# Side-chain preferences of a minibinder against a YbaB/EbfC family protein

The target is a YbaB/EbfC DNA-binding family protein from Streptosporangiaceae.

Target sequence: MSVSTDDSDQLRSLSSWLEPEPELRGRVGAVERDPAPGTLGPVTEALQIALGSGGAVAALSGVVVAWLGSRPGDVTVKLVRGEDQIEVSAGRVRSLDAGKLVDLTAEIAKVLEDPDDR

Starting minibinder sequence: SDEFLRERNRKIRILDALIFRLAVVEGLKRGYERLARRQPSREVDEIIREAGRMARDLRRAIREVRRELAAMN

Here is the predicted structure of the unmutated complex.
């Protein structure tokens, strides 16, 4: 599955939050493109994440929601698995109480679960 | 009997759903604990506390369903 943002510079930060998770360790890769003219180094356009279990989906969903809650601006994350996708903004996350955050996280996790499990 | 197997399968599905929701709550809690280390706030602490309560309730429900399944064997 893939994760992208409308501010691609923030994907490195998101990756640093995902890699320590036991279910995601070694499963997060960067999709890079050539640097824009006048810049140095490659640009991360997306994260590719190998999801091997329902625990990995739930862990990914929880970390993404918490990471969005940490953003001071209004970044939007797009999560894609096959034909399924969901977009979530930092502004939405910061507006929710704990019960609604759990519900949002579960909604994300359900969108990302294996299509054969649906 | 077929009725017994249907009831056992129903409880297995309930158990799986509870385990999935516990994973969601625990993932969210860990993420907000990371946020709290960087940006402490009352609102973040409340989210962590409520997620902790939800996780405890889910663990209790899981234990009960496991007992029910064990009693059917």
């Amino acid at each position: 599955m893939s994760v992208s943002t409308d501010d691609s510079d923030q994907l490195r930060s998101l990756s640093s939050w995902l890699e320590p998770e036991p279910e995601l360790r070694g499963r997060v890769g960067a999709v890079e493109r050539d640097p824009a003219p006048g810049t140095l180094g490659p640009v991360t356009e997306a994260l590719q994440i190998a999801l091997g279990s329902g625990g990995a989906v739930a862990a990914l969903s929880g970390v993404v929601v918490a990471w969005l809650g940490s953003r001071p601006g209004d970044v939007t994350v797009k999560l894609v698995r096959g034909e399924d996708q969901i977009e979530v903004s930092a502004g939405r996350v910061r507006s929710l109480d704990a019960g609604k955050l759990v519900d949002l996280t579960a909604e994300i996790a359900k969108v990302l679960e294996d299509p054969d499990d649906r | 009997s077929d009725e017994f197997l249907r009831e056992r399968n129903r409880k297995i599905r309930i158990l799986d759903a509870l385990i999935f929701r516990l994973a969601v709550v625990e993932g969210l809690k860990r993420g907000y604990e990371r946020l709290a280390r960087r940006q402490p706030s009352r609102e973040v602490d409340e989210i962590i506390r409520e997620a902790g309560r939800m996780a405890r309730d889910l663990r209790r429900a899981i234990r009960e369903v496991r007992r029910e399944l064990a009693a059917m064997n």

All structures and binding outcomes described here are computed predictions, not experimental measurements.

## The middle of the first helix

The first step, Tyr32Thr, shortens a binder residue that rests against target Ala66 and Leu101. Judged against the starting design, which is the incumbent until a variant surpasses it, the mutation confers diminished predicted binding. Thr32 only grazes Ala66, probably because it is too short to cover the nonpolar surface that the ring reaches. Tyr32 stays.

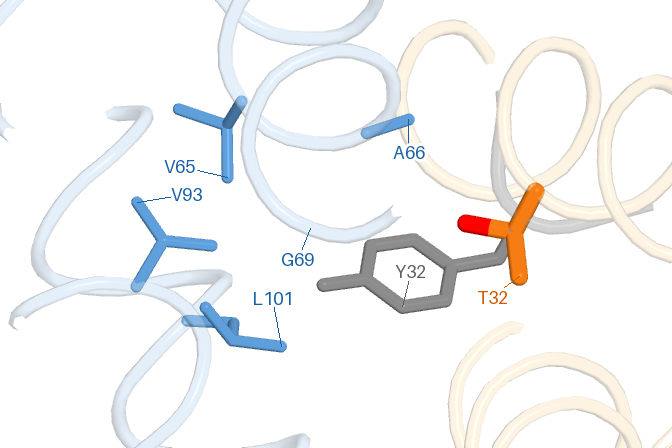
Tyr32Thr is shown near target Val65, Ala66 and Leu101, with the old side chain in gray, the new one in orange and target residues in blue. These views use one predicted model apiece and draw its polar contacts as dashes; some don't hold up in repeat predictions, and the text doesn't count them.

The next step pairs Ala23Val with Leu28Gln. Binder Ala23 skims target Ala58, whereas Leu28 nestles against target Val65, Leu101 and Val102. The variant is predicted to perform far worse than the incumbent and is discarded. It cannot be placed reliably on the target. A polar amide among hydrophobic side chains is a plausible cause, although this step does not separate the mutations.

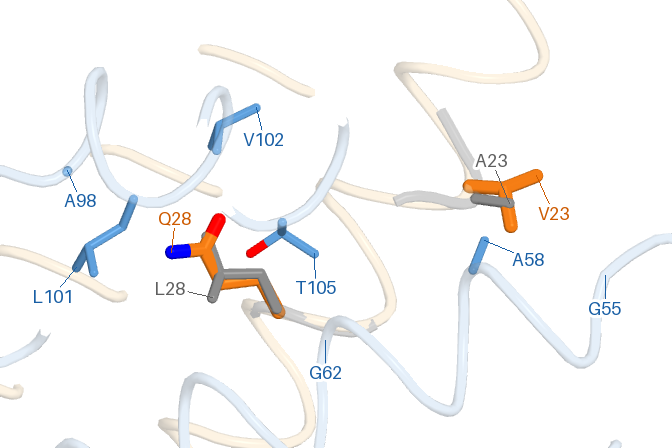
Leu28Gln and Ala23Val are shown with target Ala58, Gly62, Leu101 and Val102.

Leu28Ala alters only the leucine facing target Val65, Leu101 and Val102. For predicted binding, it is very harmful. Ala28 makes just glancing contact with target Gly62 and Thr105. Since alanine is also nonpolar, the position appears to need enough bulk to fill this patch, and Leu28 is retained.

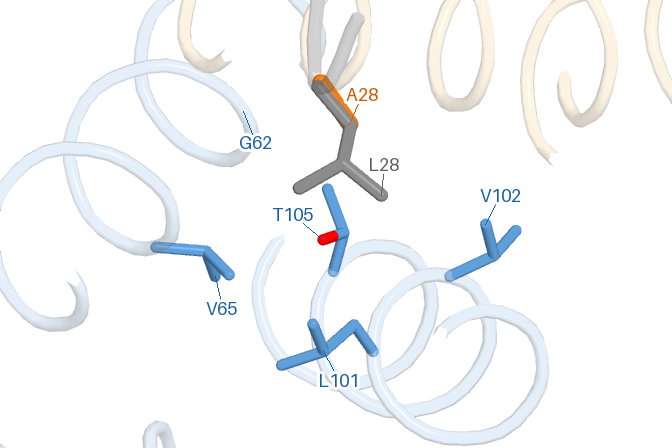
Leu28Ala is shown among target Val65, Leu101, Val102 and Thr105.

## The flanks of the first helix

Arg34Phe replaces a binder arginine that lies against target Trp17. For this variant, the modelled association is favored over that of the incumbent, and Phe34 is carried forward. The new ring also lies against Trp17, while binder Met54 gains contact with target Ala98. A neutral side chain may suit the tryptophan's surroundings better than a long, charged one.

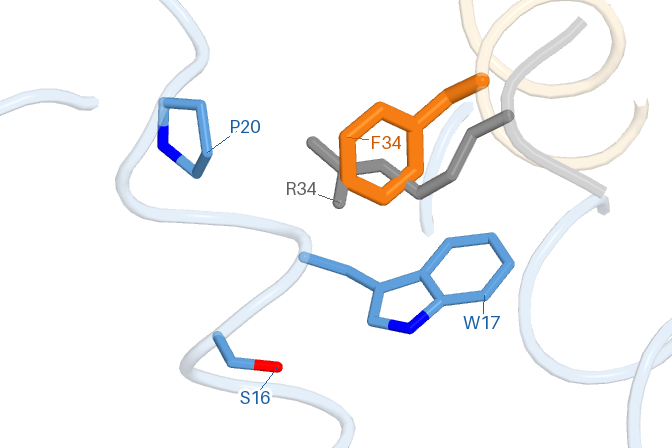
Arg34Phe is shown beside target Ser16, Trp17 and Pro20.

Arg21Glu reverses the charge of a binder residue that forms a salt bridge with target Asp103. The mutation keeps predicted affinity near the incumbent's baseline and is not adopted. Glu21 loses the bridge and only brushes target Val102 and Ala106. The ion pair seems to contribute little, as often happens where water competes for the charges.

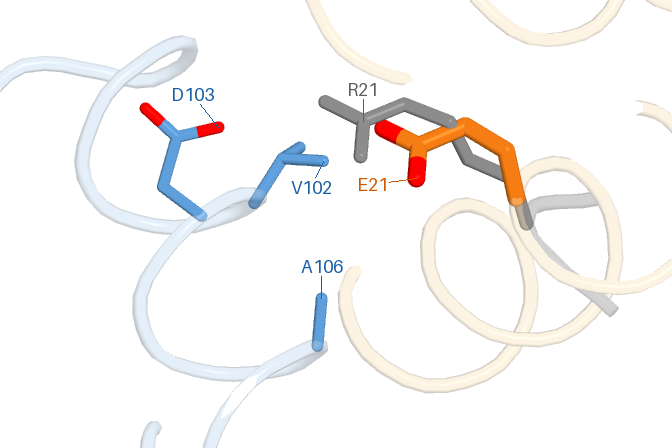
Arg21Glu is shown with target Val102, Asp103 and Ala106.

Ala23Trp puts a large ring where the binder's methyl group scarcely reaches target Ala58. Computed affinity stays about level with the incumbent, so Ala23 remains. Trp23 settles against target Gly54, which suggests that there is room here but little to gain from filling it.

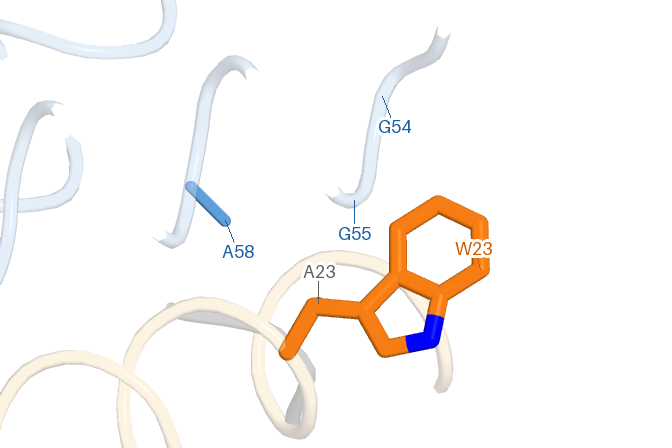
Ala23Trp is shown near target Gly54, Gly55 and Ala58.

## Along the target's C-terminal helix

On the binder's second helix, Ile47Arg replaces a branched hydrophobic residue in contact with target Leu101. Judged against the incumbent, it confers greatly diminished predicted binding and is rejected. Arg47 only grazes target Leu96 and Leu101. Although binder Leu28 gains contact with target Gly62, binder Tyr32 loses Leu101 and binder Phe20 loses target Lys110. A charge beside Leu101 probably unsettles the packing well beyond its own position.

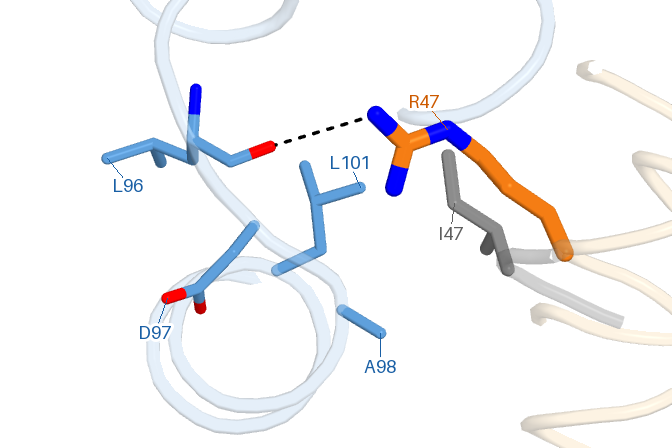
Ile47Arg is shown with target Leu96, Asp97, Ala98 and Leu101.

Phe20Leu and Ala23Met come together on the first helix, where Phe20 leans on target Ala109 and Lys110 and Ala23 skims target Ala58. The variant is predicted to perform on par with the incumbent, and neither mutation is kept. Leu20 has no persistent partner, while Met23 reaches target Gly54. Either the phenyl ring contributes little or the methionine offsets its loss.

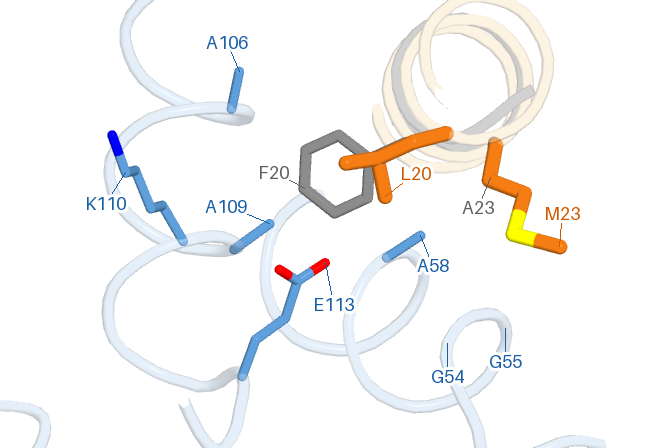
Phe20Leu and Ala23Met are shown with target Gly54, Ala58, Ala109 and Lys110.

## The binder's loop and the adjoining helices

Leu35Phe enlarges a binder residue that sits against target Trp17 and Ser70. For predicted binding, the mutation is beneficial, and it joins Phe34 in the incumbent. Phe35 keeps those partners and extends to target Gly69, while binder Phe34 now also meets target Pro20. Glycine leaves the helix backbone exposed, and a broad nonpolar ring probably covers that surface better than leucine does.

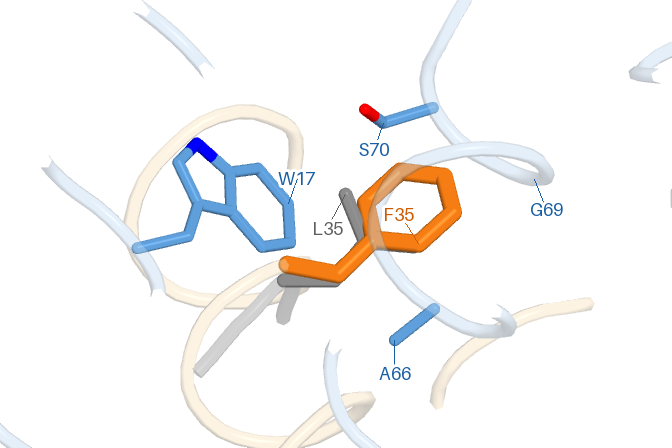
Leu35Phe is shown among target Trp17, Ala66, Gly69 and Ser70.

The next step combines Phe34Tyr, at the ring touching target Trp17 and Pro20, with Ile47Pro, at the residue touching target Leu101. The modelled association is strongly disfavored relative to the incumbent, which stands. No dependable bound arrangement emerges. Proline lacks the backbone amide hydrogen that a helix uses and may distort the binder's second helix, but an effect of the tyrosine cannot be excluded.

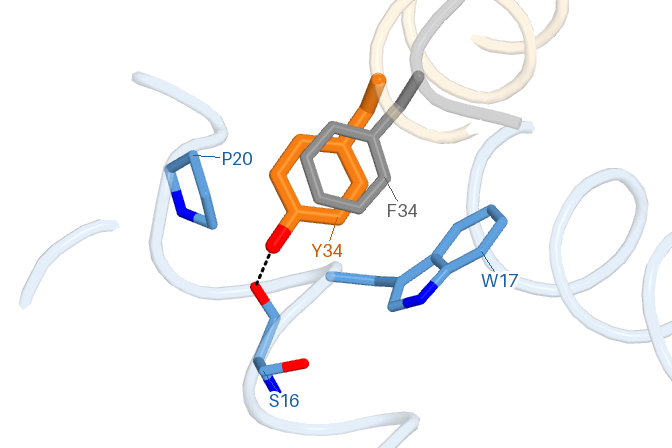
Phe34Tyr is shown beside target Ser16, Trp17 and Pro20.

In the binder's loop, Gln39Phe replaces a residue that now makes only light contact with target Ser70. The mutation leaves expected affinity at about the incumbent's baseline and is set aside. Phe39 sits more fully against Ser70, but a ring on a small polar residue may bury too little nonpolar surface to matter.

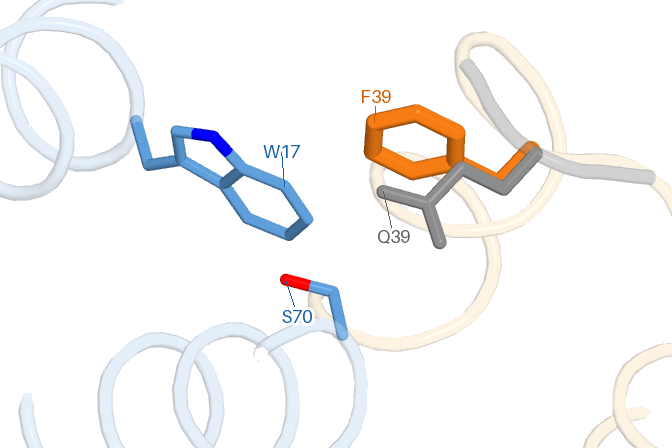
Gln39Phe is shown with target Trp17 and Ser70.

Val44Ala trims a residue of the binder's second helix that has no lasting contact with the target. Predicted affinity stays roughly level with the incumbent, and Val44 remains. Alanine finds no partner either, consistent with a position outside the interface.

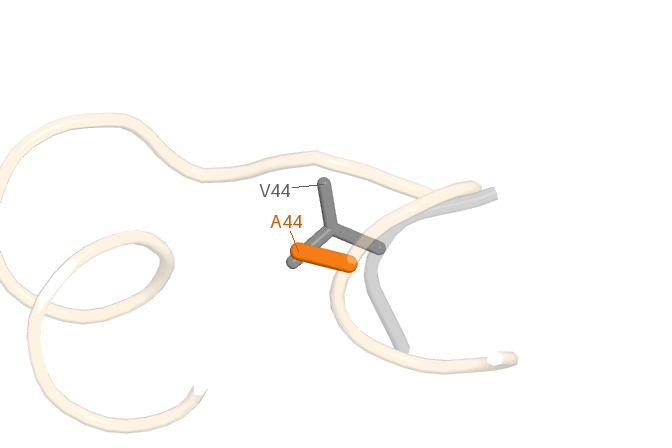
Val44Ala is shown with no target residue close enough to be drawn.

## The contact face of the first helix

Arg30Lys and Phe35His are introduced together. Binder Arg30 forms a salt bridge with target Glu21, and Phe35 covers target Trp17, Gly69 and Ser70. Judged against the incumbent, the pair confers weaker predicted binding and is dropped. Lys30 bridges to target Glu21 and Glu23, while His35 keeps Trp17 and Ser70 but loses Gly69. Because the charge pairing survives, the smaller, more polar ring is the likelier cause, though it is not tested alone.

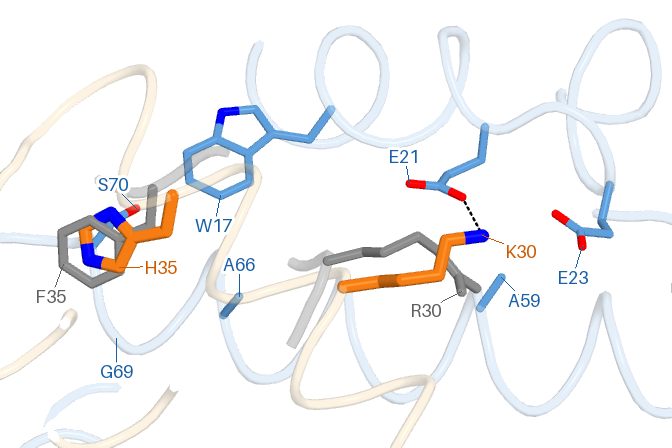
Phe35His and Arg30Lys are shown with target Trp17, Glu21, Glu23, Gly69 and Ser70.

Arg21Trp returns to the binder arginine paired with target Asp103. The variant is computed to perform about as well as the incumbent, so Arg21 stays. Trp21 lies across target Val102 and Ala106, and binder Phe20 also picks up Ala106. With arginine, glutamate and tryptophan faring alike, this position appears to have little influence.

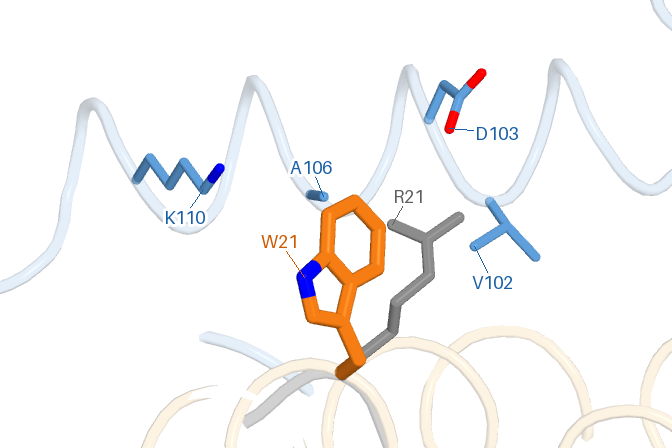
Arg21Trp is shown with target Val102, Asp103, Ala106 and Lys110.

Leu28Arg introduces a charge at the binder position facing target Val65, Leu101 and Val102. For predicted binding, it is severely harmful and is rejected. The variant has no trustworthy placement, so its contacts cannot be read. Burying a guanidinium group among these residues should be costly, and the glutamine and alanine variants fit the same need for a sizeable hydrophobic side chain.

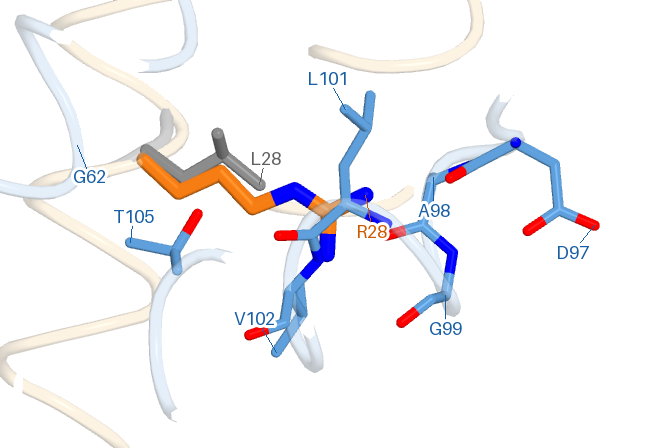
The Leu28Arg variant is laid onto the earlier design's pose, near target Gly62, Leu101, Val102 and Thr105.

Phe20Trp and Gly27Ile both add bulk. Binder Phe20 rests on target Ala109 and Lys110, and Gly27 lies just within reach of target Ala58, Gly62 and Val63. The modelled association is disfavored relative to the incumbent, and neither mutation is kept. Trp20 contacts target Ala58, Ala106 and Ala109, and Ile27 contacts target Ala59, Gly62 and Val63. Elsewhere, binder Arg21, Val24 and Leu28 gain contacts, but binder Val24, Tyr32 and Phe34 lose target Ala106, Val65 and Pro20, respectively. The added volume may shift how the helix sits, although either mutation could be responsible.

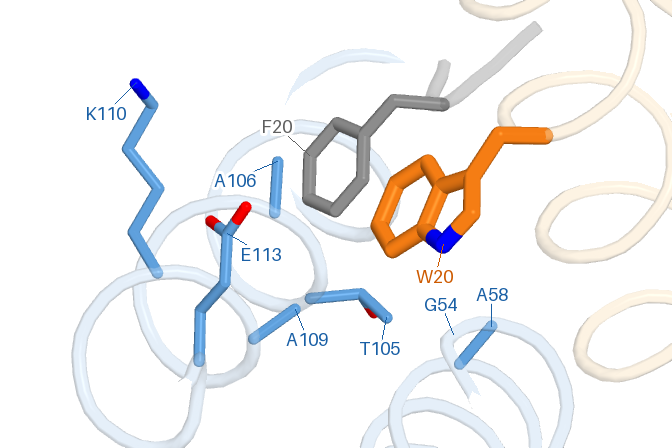
Phe20Trp is shown with target Ala58, Ala106, Ala109 and Lys110.

## The rim of the interface

Phe34Gln and Glu50Lys alter both binder helices. Phe34 lies against target Trp17 and Pro20, and Glu50 against target Ala98. With the incumbent as the baseline, the pair raises predicted affinity, and both mutations are carried forward. Gln34 still rests on Trp17 and adds hydrogen bonds to that residue's backbone and to target Glu21. Nearby, binder Arg30 gains a salt bridge with target Glu23, and binder Arg38 a hydrogen bond to the backbone of target Ser16. Lys50 keeps the Ala98 contact. The polar network may explain the gain, but the charge reversal could also suit this generally acidic target, so the credit belongs to the pair.

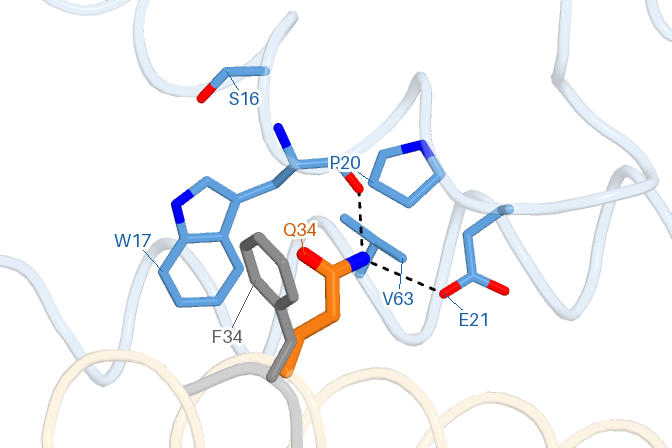
Phe34Gln is shown with target Ser16, Trp17, Pro20 and Glu21.

Ala23Val is now combined with Arg30Lys. Binder Ala23 skims target Ala58, and Arg30 pairs with target Glu21 and Glu23. Predicted affinity stays about level with the incumbent, which is retained. Val23 brushes target Gly54 and Ala58, Lys30 holds no stable contact, and binder Phe35 gains target Ala66. The salt bridges therefore seem dispensable. Tolerance of these mutations also points to Gln28 and His35 as the causes of the earlier losses, although the backgrounds differ.

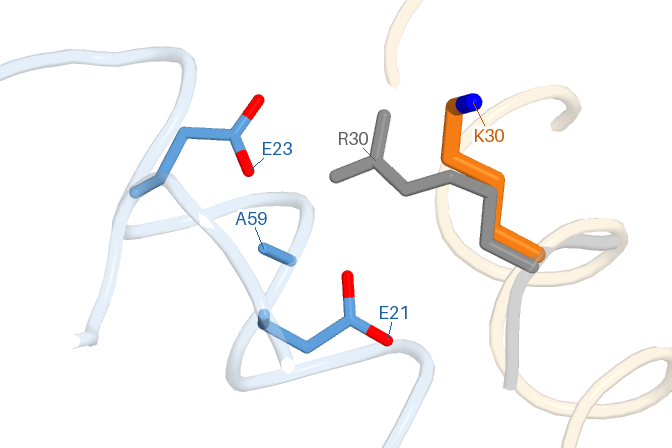
Arg30Lys is shown with target Glu21, Glu23 and Ala59.

Ala23Leu lengthens the same binder alanine beside target Ala58. Judged against the incumbent, it confers essentially no change in predicted binding and is not adopted. Leu23 makes only faint contact with target Gly54, Gly55 and Ala58, again suggesting an open edge that accepts many sizes.

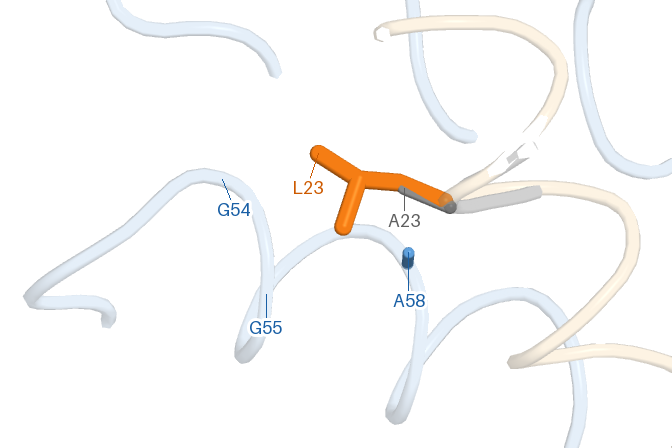
Ala23Leu is shown near target Gly54, Gly55 and Ala58.

## The interface as a whole

The best design overall carries Arg34Gln, Leu35Phe and Glu50Lys. It is predicted to bind far better than the starting design, and its interface is modelled with confidence.

Final minibinder sequence: SDEFLRERNRKIRILDALIFRLAVVEGLKRGYEQFARRQPSREVDEIIRKAGRMARDLRRAIREVRRELAAMN

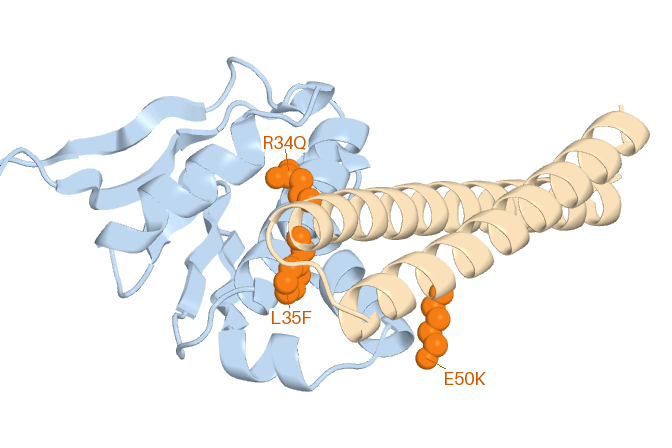
The final complex is shown with the target in pale blue, the binder in pale orange and the side chains that differ from the start as orange spheres.

The predictions favor a hydrophobic center built around target Val65, Leu101 and Val102. On the binder, this calls for sizeable aliphatic side chains at Leu28 and Ile47 and a large ring at Tyr32. Binder Val24 and Val25 extend that surface in the model, though neither is varied. Beside target Trp17, the predictions favor a nonpolar aromatic ring at binder position 35 and an uncharged residue at position 34, with the best result coming from a hydrogen-bonding glutamine accompanied by Lys50.

Binder positions 21, 23, 39 and 44 tolerate the substitutions tried, and extra contact at the first three brings no evident predicted gain. The changes to avoid are shrinking Leu28 or Tyr32 and placing a charge at position 28 or 47. On the less certain evidence of paired mutations, the predictions also disfavor glutamine at 28, proline at 47, histidine at 35, and enlarging positions 20 and 27 together.